User: The target is the thiamine biosynthesis protein ThiS from Bacillaceae.

Target sequence: MMIQLNGRKITVDNGITTVQKLLEAYQLDNRIVIVEKNKEIIDKSNYTDEQLQENDVVELVHFVGGG

Starting nanobody: EVQLLESGGGLVQAGDSLRLSCAASGRTSSIFEMGWFRQAPGKEREFVAAILWKVVITYYADSVKGRFTISRDNAKNTVYLQMNSLKPEDTAIYYCAADKRPPLSPEVRPSDFAYWGQGTQVTVSS

The two are predicted to dock like this:
Amino acid sequence: MMIQLNGRKITVDNGITTVQKLLEAYQLDNRIVIVEKNKEIIDKSNYTDEQLQENDVVELVHFVGGG
Amino acid sequence: EVQLLESGGGLVQAGDSLRLSCAASGRTSSIFEMGWFRQAPGKEREFVAAILWKVVITYYADSVKGRFTISRDNAKNTVYLQMNSLKPEDTAIYYCAADKRPPLSPEVRPSDFAYWGQGTQVTVSS
């Protein structure tokens, strides 16, 4: 499956099917982030249910604490 | 800290295939992503392909998509670049690169990677 993440066209493994799993792959699941999918902000409570689909456009905004 | 060593370069003809290897040594457990850049004479170093170290997430420059495949063997701390359907414009020094940070910037730039190999020459004749 191919999606755009922060402007990069990436191919994700079949097991990375949700916003939650995408954050885990980037080691951001325990960080404060703002997630936009197709210009809609995804609430943290919906990360495990929000599906990724071919050509989704995802933006991750990670607040840098200390570095 | 992290050392990278490329191998597999050489002289081939257009249409041939070639596989590059990049062996990582040192503190490899801290690597988040590895990838390949290339630099043709008189040009800037350009992105080719990258892969995350612990999960299968890959991305490619448009110019190589469909022809090149990046893969990894974590047991050997090694990343491969399988280059198929090679063209003369693929002639370059190919550099392996690695970084410890998640790749969250919109562009893939050489400055995004902290560790570099010495490069391996790939020459594609017509």

Advisor: Every structure and binding effect discussed here is computed, and none is measured.

User: Numbering the nanobody sequentially, the first step is F32L in CDR1, where Phe32 rests against the target's Tyr26 and Gln27. What happens?

Advisor: The swap is predicted to be tolerated, without displacing the starting design as the current lead. Leucine keeps Gln27 but loses Tyr26, while binder Val55 reaches target Ile16. A smaller hydrophobic side chain seems adequate.

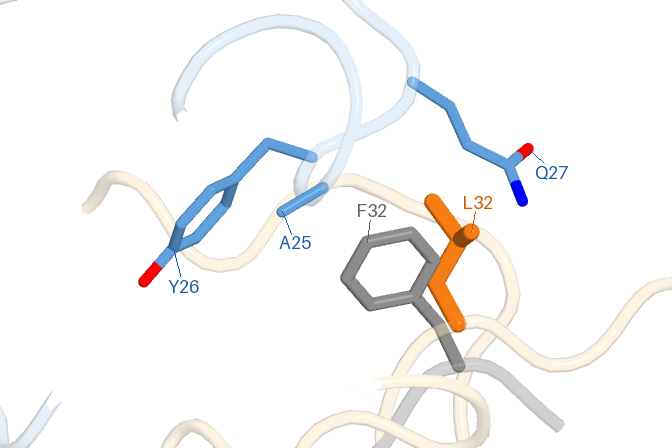
F32L near target Ala25, Tyr26 and Gln27, with the old side chain gray, the new one orange and target residues blue. These views use one predicted model apiece and draw its polar contacts as dashes; only those that persist from model to model count as bonds in the text.

User: In CDR2, Thr58 forms a backbone-to-backbone hydrogen bond with target Thr11. What about T58G?

Advisor: It is predicted to destabilize the complex severely, and no reliable binding pose emerges. Glycine could make the same bond, but its flexibility may loosen the strand that presents it.

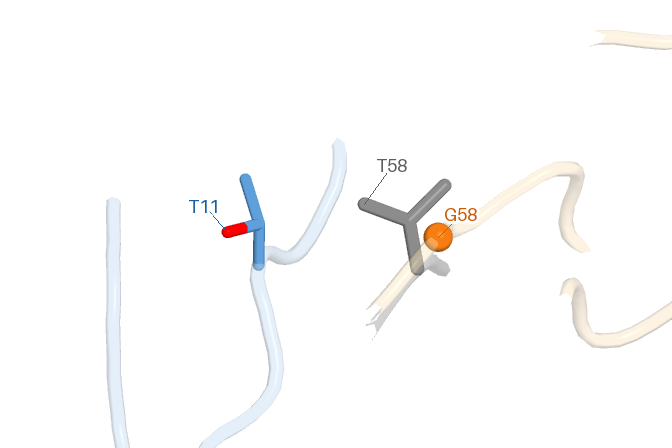
T58G overlaid on the earlier design's pose, beside target Thr11.

User: Pro102 in CDR3 only grazes target Tyr26. How does P102V fare?

Advisor: The predicted effect is neutral. Valine sits more fully against Tyr26, and binder Leu104 trades target Leu28 for His62, apparently with no net benefit.

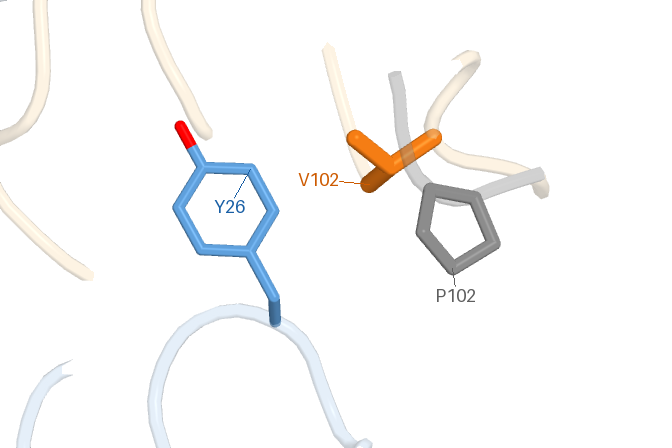
P102V beside target Tyr26.

User: Next is E107L in CDR3. Glu107 hydrogen-bonds to target Arg8 through its backbone.

Advisor: Leucine is predicted to be tolerated. The backbone bond survives, which suggests that the negative charge contributes little.

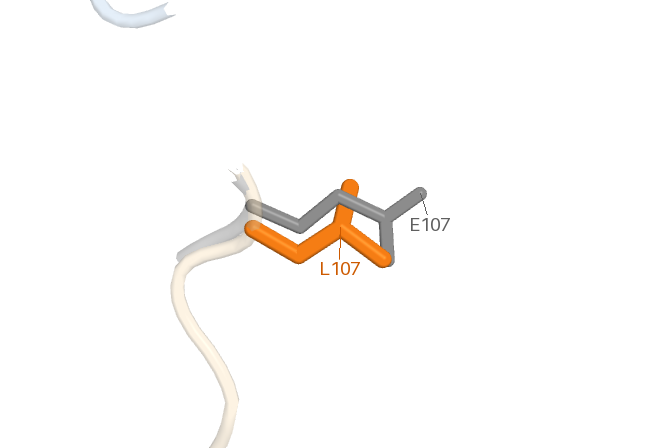
E107L, with no target residue close enough to be drawn.

User: What does F32H do to the spot where Phe32 meets target Tyr26 and Gln27?

Advisor: This swap is predicted to be damaging, and the pose becomes too uncertain to assign contacts. Since leucine is accepted, hydrophobic character probably matters more than having a ring.

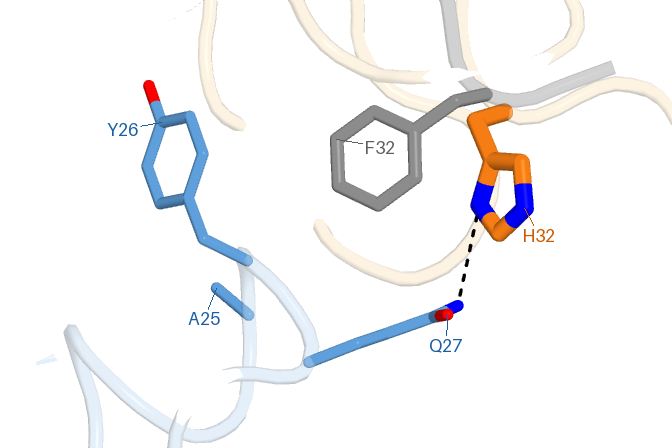
F32H near target Ala25, Tyr26 and Gln27.

User: And T58W, at the threonine whose backbone pairs with target Thr11?

Advisor: Predicted stability stays about level. Tryptophan keeps the backbone bond and leans on Thr11, while binder Pro102 closes on target Tyr26. With threonine and tryptophan both accepted, the position seems to need a backbone steadier than glycine's rather than a particular shape.

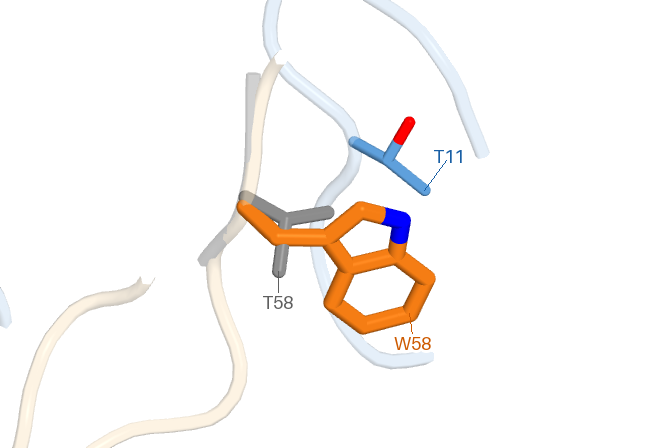
T58W beside target Thr11.

User: Val56 in CDR2 touches target Asp13, and their backbones share a hydrogen bond. What follows from V56N?

Advisor: It is predicted to be tolerated. Asparagine preserves both interactions, and binder Ser105 adds a hydrogen bond to target Arg8. A contact resting largely on the backbone plausibly leaves room for a polar side chain.

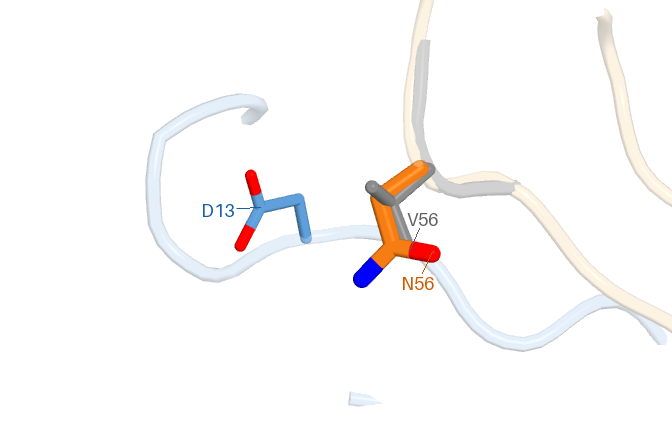
V56N beside target Asp13.

User: Tyr59 in CDR2 hydrogen-bonds to target Arg8 and lies against Arg8 and Ile10. How about Y59L?

Advisor: Little change in stability is predicted. Leucine gives up the hydrogen bond but covers target Arg8, Lys9 and Ile10, while binder Pro102 and Leu104 pick up target Tyr26 and His62, respectively. Nonpolar contact may make up for the bond. The starting design remains the current lead.

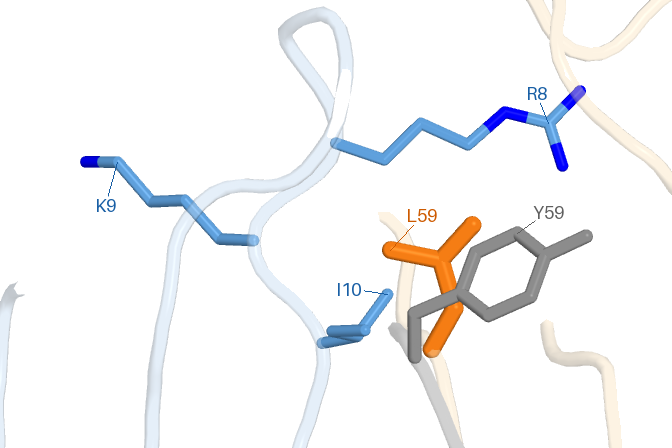
Y59L with target Arg8, Lys9 and Ile10.

User: Pro103 in CDR3 sits against target Tyr26. What is the result of P103L?

Advisor: It is predicted to stabilize the complex and becomes the current lead. Leu103 contacts target Arg8 instead and hydrogen-bonds to it through its backbone. Binder Glu107 loses its own bond to Arg8, and Leu104 leaves target Leu28. Removing proline's ring may let the loop settle more favorably around the arginine.

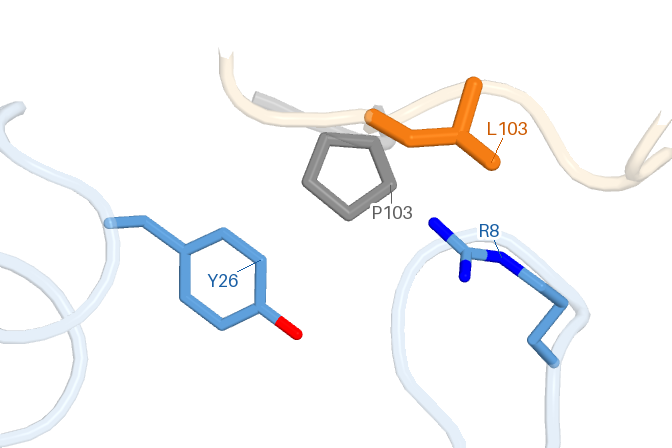
P103L with target Arg8 and Tyr26.

User: On that new lead comes Y59V. Tyr59 still has its hydrogen bond to target Arg8 and its contacts with Arg8 and Ile10.

Advisor: Valine is predicted to be highly damaging. It touches both residues but makes no hydrogen bond. Leucine also lacks that bond and is tolerated in the starting design, so valine's shorter reach is the likelier problem.

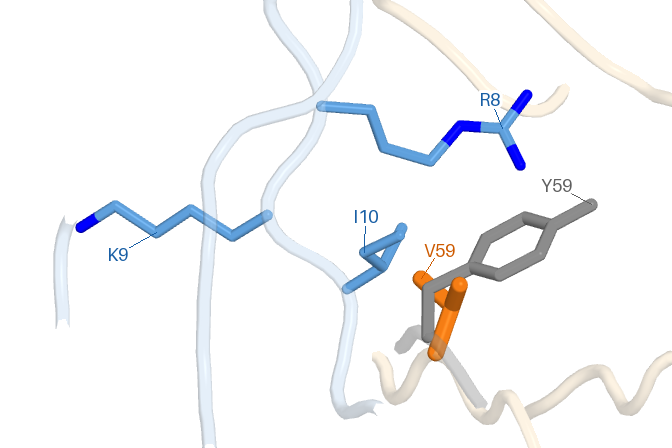
Y59V with target Arg8, Lys9 and Ile10.

User: Leu104 in CDR3 nestles against target Tyr26 and His62, with a backbone hydrogen bond to Asn6. What does L104Y do?

Advisor: It is predicted to destabilize the complex. Tyrosine keeps those interactions, reaches target Leu28 and adds a hydrogen bond to His62, so the contacts don't explain the loss. The larger, more polar side chain may fit less comfortably.

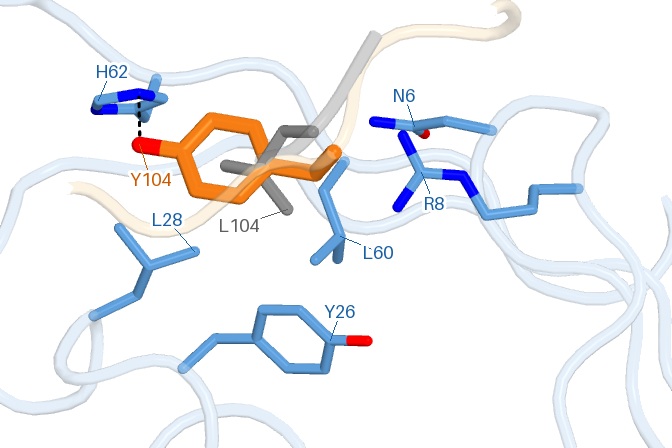
L104Y among target Asn6, Arg8, Tyr26, Leu28 and His62.

User: What about Y59H, replacing the tyrosine that bonds to target Arg8 and covers Ile10?

Advisor: Histidine is predicted to be damaging. It retains tyrosine's contacts, hydrogen bond included, but binder Val56 and Val108 lose their packing with target Asp13 and Arg8, respectively. Taken together, the variants suggest that a sizeable hydrophobic surface counts for more than the bond.

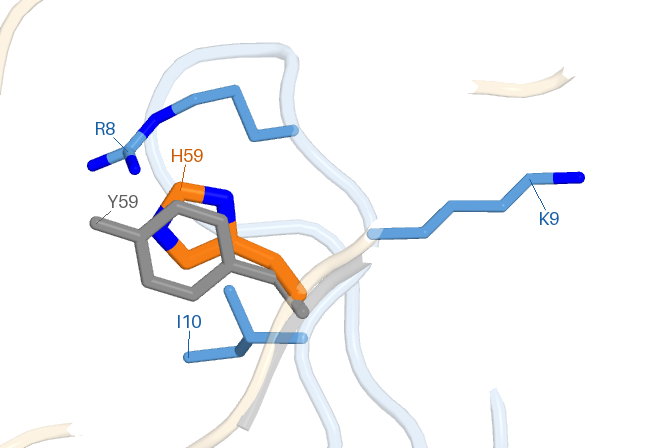
Y59H with target Arg8, Lys9 and Ile10.

User: Pro106 in CDR3 lies against target Gly7. How does P106A turn out?

Advisor: It is predicted to be tolerated but is not carried forward. Alanine keeps Gly7 and forms a backbone-to-backbone hydrogen bond with target Asn6, while binder Leu104 regains target Leu28. Added flexibility might offset those gains.

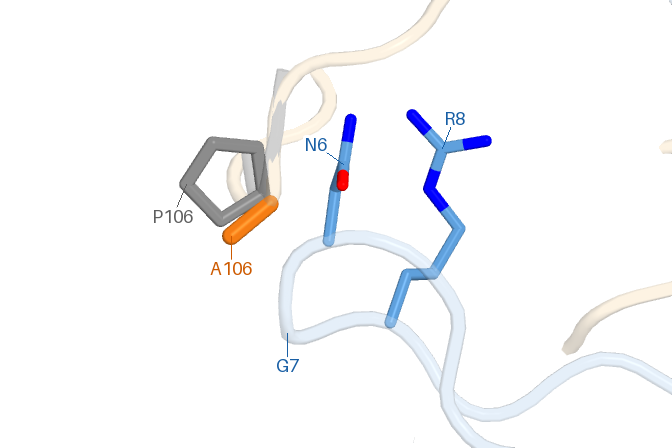
P106A near target Asn6, Gly7 and Arg8.

User: Asp99 in CDR3 has no lasting contact with the target. What happens with D99S?

Advisor: The swap is predicted to be advantageous and joins P103L in the current lead. Serine makes no lasting contact either, and binder Leu103 stops packing against target Arg8, so the contacts offer no explanation. An indirect effect on loop shape or overall charge is possible.

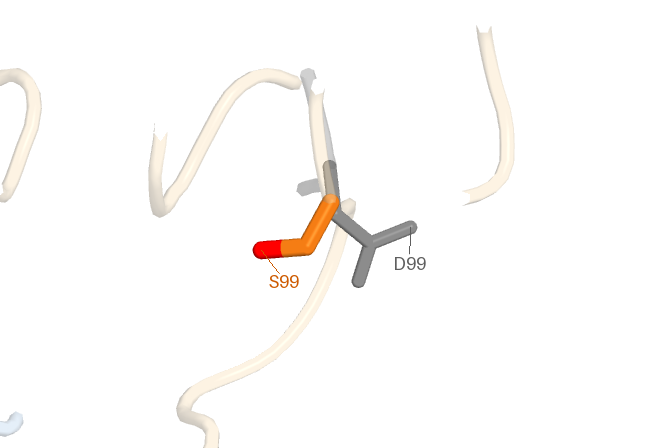
D99S, with no target residue close enough to be drawn.

User: Now P102R, at the proline that only brushes target Tyr26?

Advisor: Arginine is predicted to stabilize the complex and is added to the current lead. It hydrogen-bonds to the backbone of target Tyr26 and Gln27 and lies along Leu28. Its long side chain probably reaches carbonyls at the end of the helix that proline and valine cannot bond to, outweighing the like charge of nearby target Arg31.

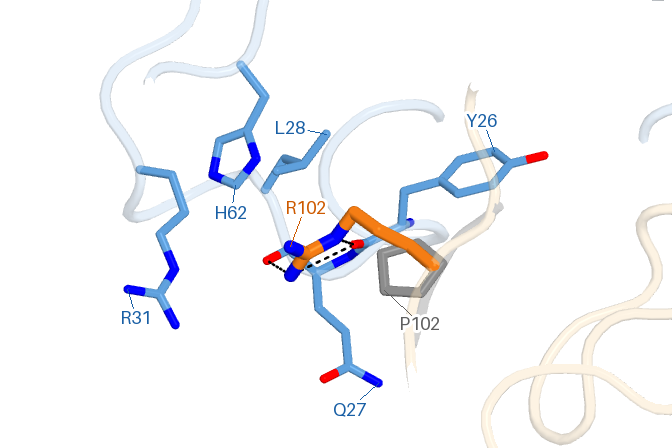
P102R with target Tyr26, Gln27, Leu28, Arg31 and His62.

User: Phe32 still rests on target Tyr26 and Gln27. How does F32N fare?

Advisor: A large destabilization is predicted. Asparagine scarcely reaches Gln27. Binder Arg102 also shifts, giving up Leu28 and its two backbone bonds for a bond to the backbone of target Ala25 and contact with Tyr26 and Gln27. As with histidine, polarity seems unwelcome, and a hydrophobic residue here may help position Arg102.

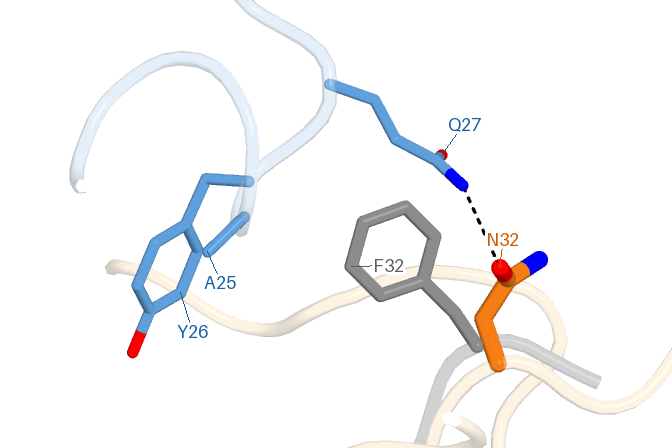
F32N near target Ala25, Tyr26 and Gln27.

User: Leu103 now contributes a backbone hydrogen bond to target Arg8. What does the reversal L103P do?

Advisor: It is predicted to be damaging. Proline returns to target Tyr26 and the backbone bond disappears, although binder Glu33 gains a salt bridge with Arg8. This supports the idea that the loop engages Arg8 better without proline at this position.

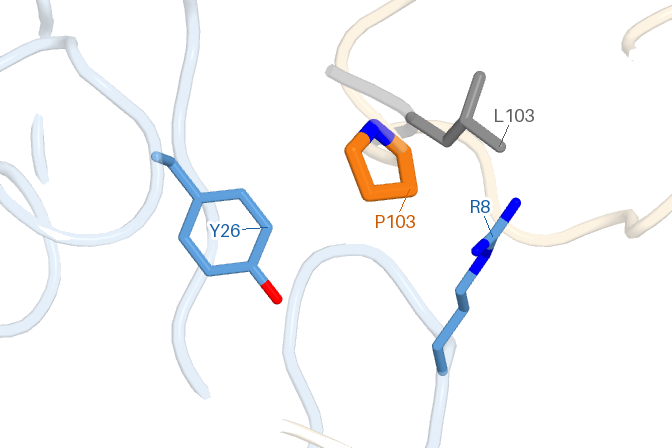
L103P with target Arg8 and Tyr26.

User: Leu52 in CDR2 presses against target Tyr26. And L52M?

Advisor: Methionine is predicted to destabilize the complex. It still meets Tyr26, and binder Val108 regains contact with target Arg8, so the cause is unclear. Leucine's branched, less flexible side chain may suit the ring better.

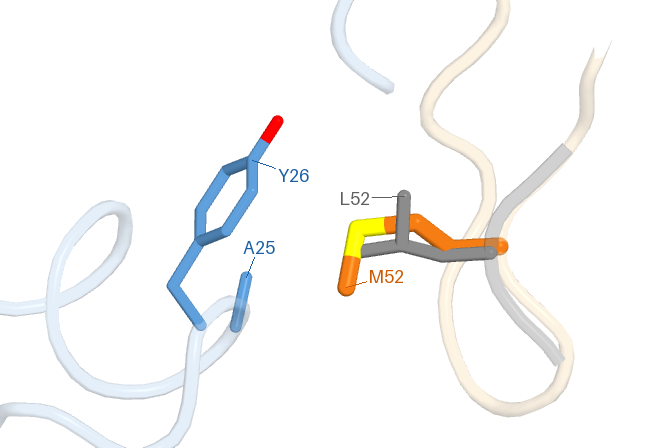
L52M near target Ala25 and Tyr26.

User: Which design comes out best, and what does this target want from a binder?

Advisor: The best design carries D99S, P102R and P103L. It is predicted to be far more favorable than the start, with a confidently modelled interface.

Final nanobody: EVQLLESGGGLVQAGDSLRLSCAASGRTSSIFEMGWFRQAPGKEREFVAAILWKVVITYYADSVKGRFTISRDNAKNTVYLQMNSLKPEDTAIYYCAASKRRLLSPEVRPSDFAYWGQGTQVTVSS

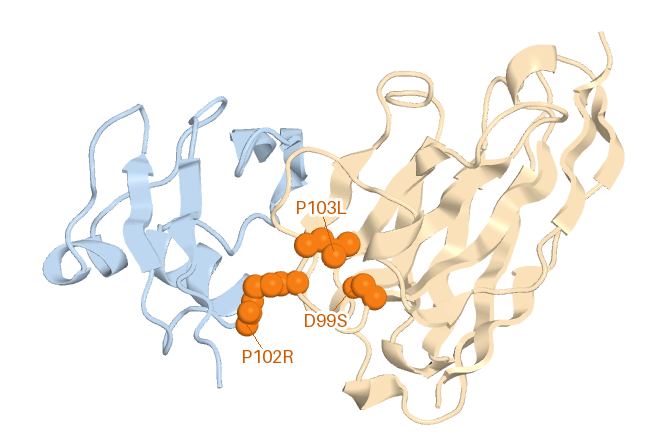
The whole final complex, with the target pale blue, the binder pale orange and side chains that differ from the start as orange spheres.

The predictions favor hydrophobic side chains around the target's helix at Ala25 and Tyr26. Binder Phe32, Leu52, Ile57 and Leu104 surround Tyr26, and Val55 meets Ala25. Ile57 also touches target Ile10, Val12 and Ile16, though neither it nor Val55 is varied. Position 32 accepts phenylalanine or leucine, and position 59 favors tyrosine or leucine over target Arg8 and Ile10.

Backbone hydrogen bonds carry much of the rest. Binder positions 56 and 58 pair with target Asp13 and Thr11 and allow some side-chain variety, while binder residues 103 to 105 hold target Arg8 and Asn6. The predictions also favor leucine at 103, serine over aspartate at 99, and arginine at 102 to reach the backbone of target Tyr26 and Gln27.

They disfavor histidine or asparagine at 32, methionine at 52, glycine at 58, valine or histidine at 59, proline at 103 and tyrosine at 104, even where the swap adds contacts.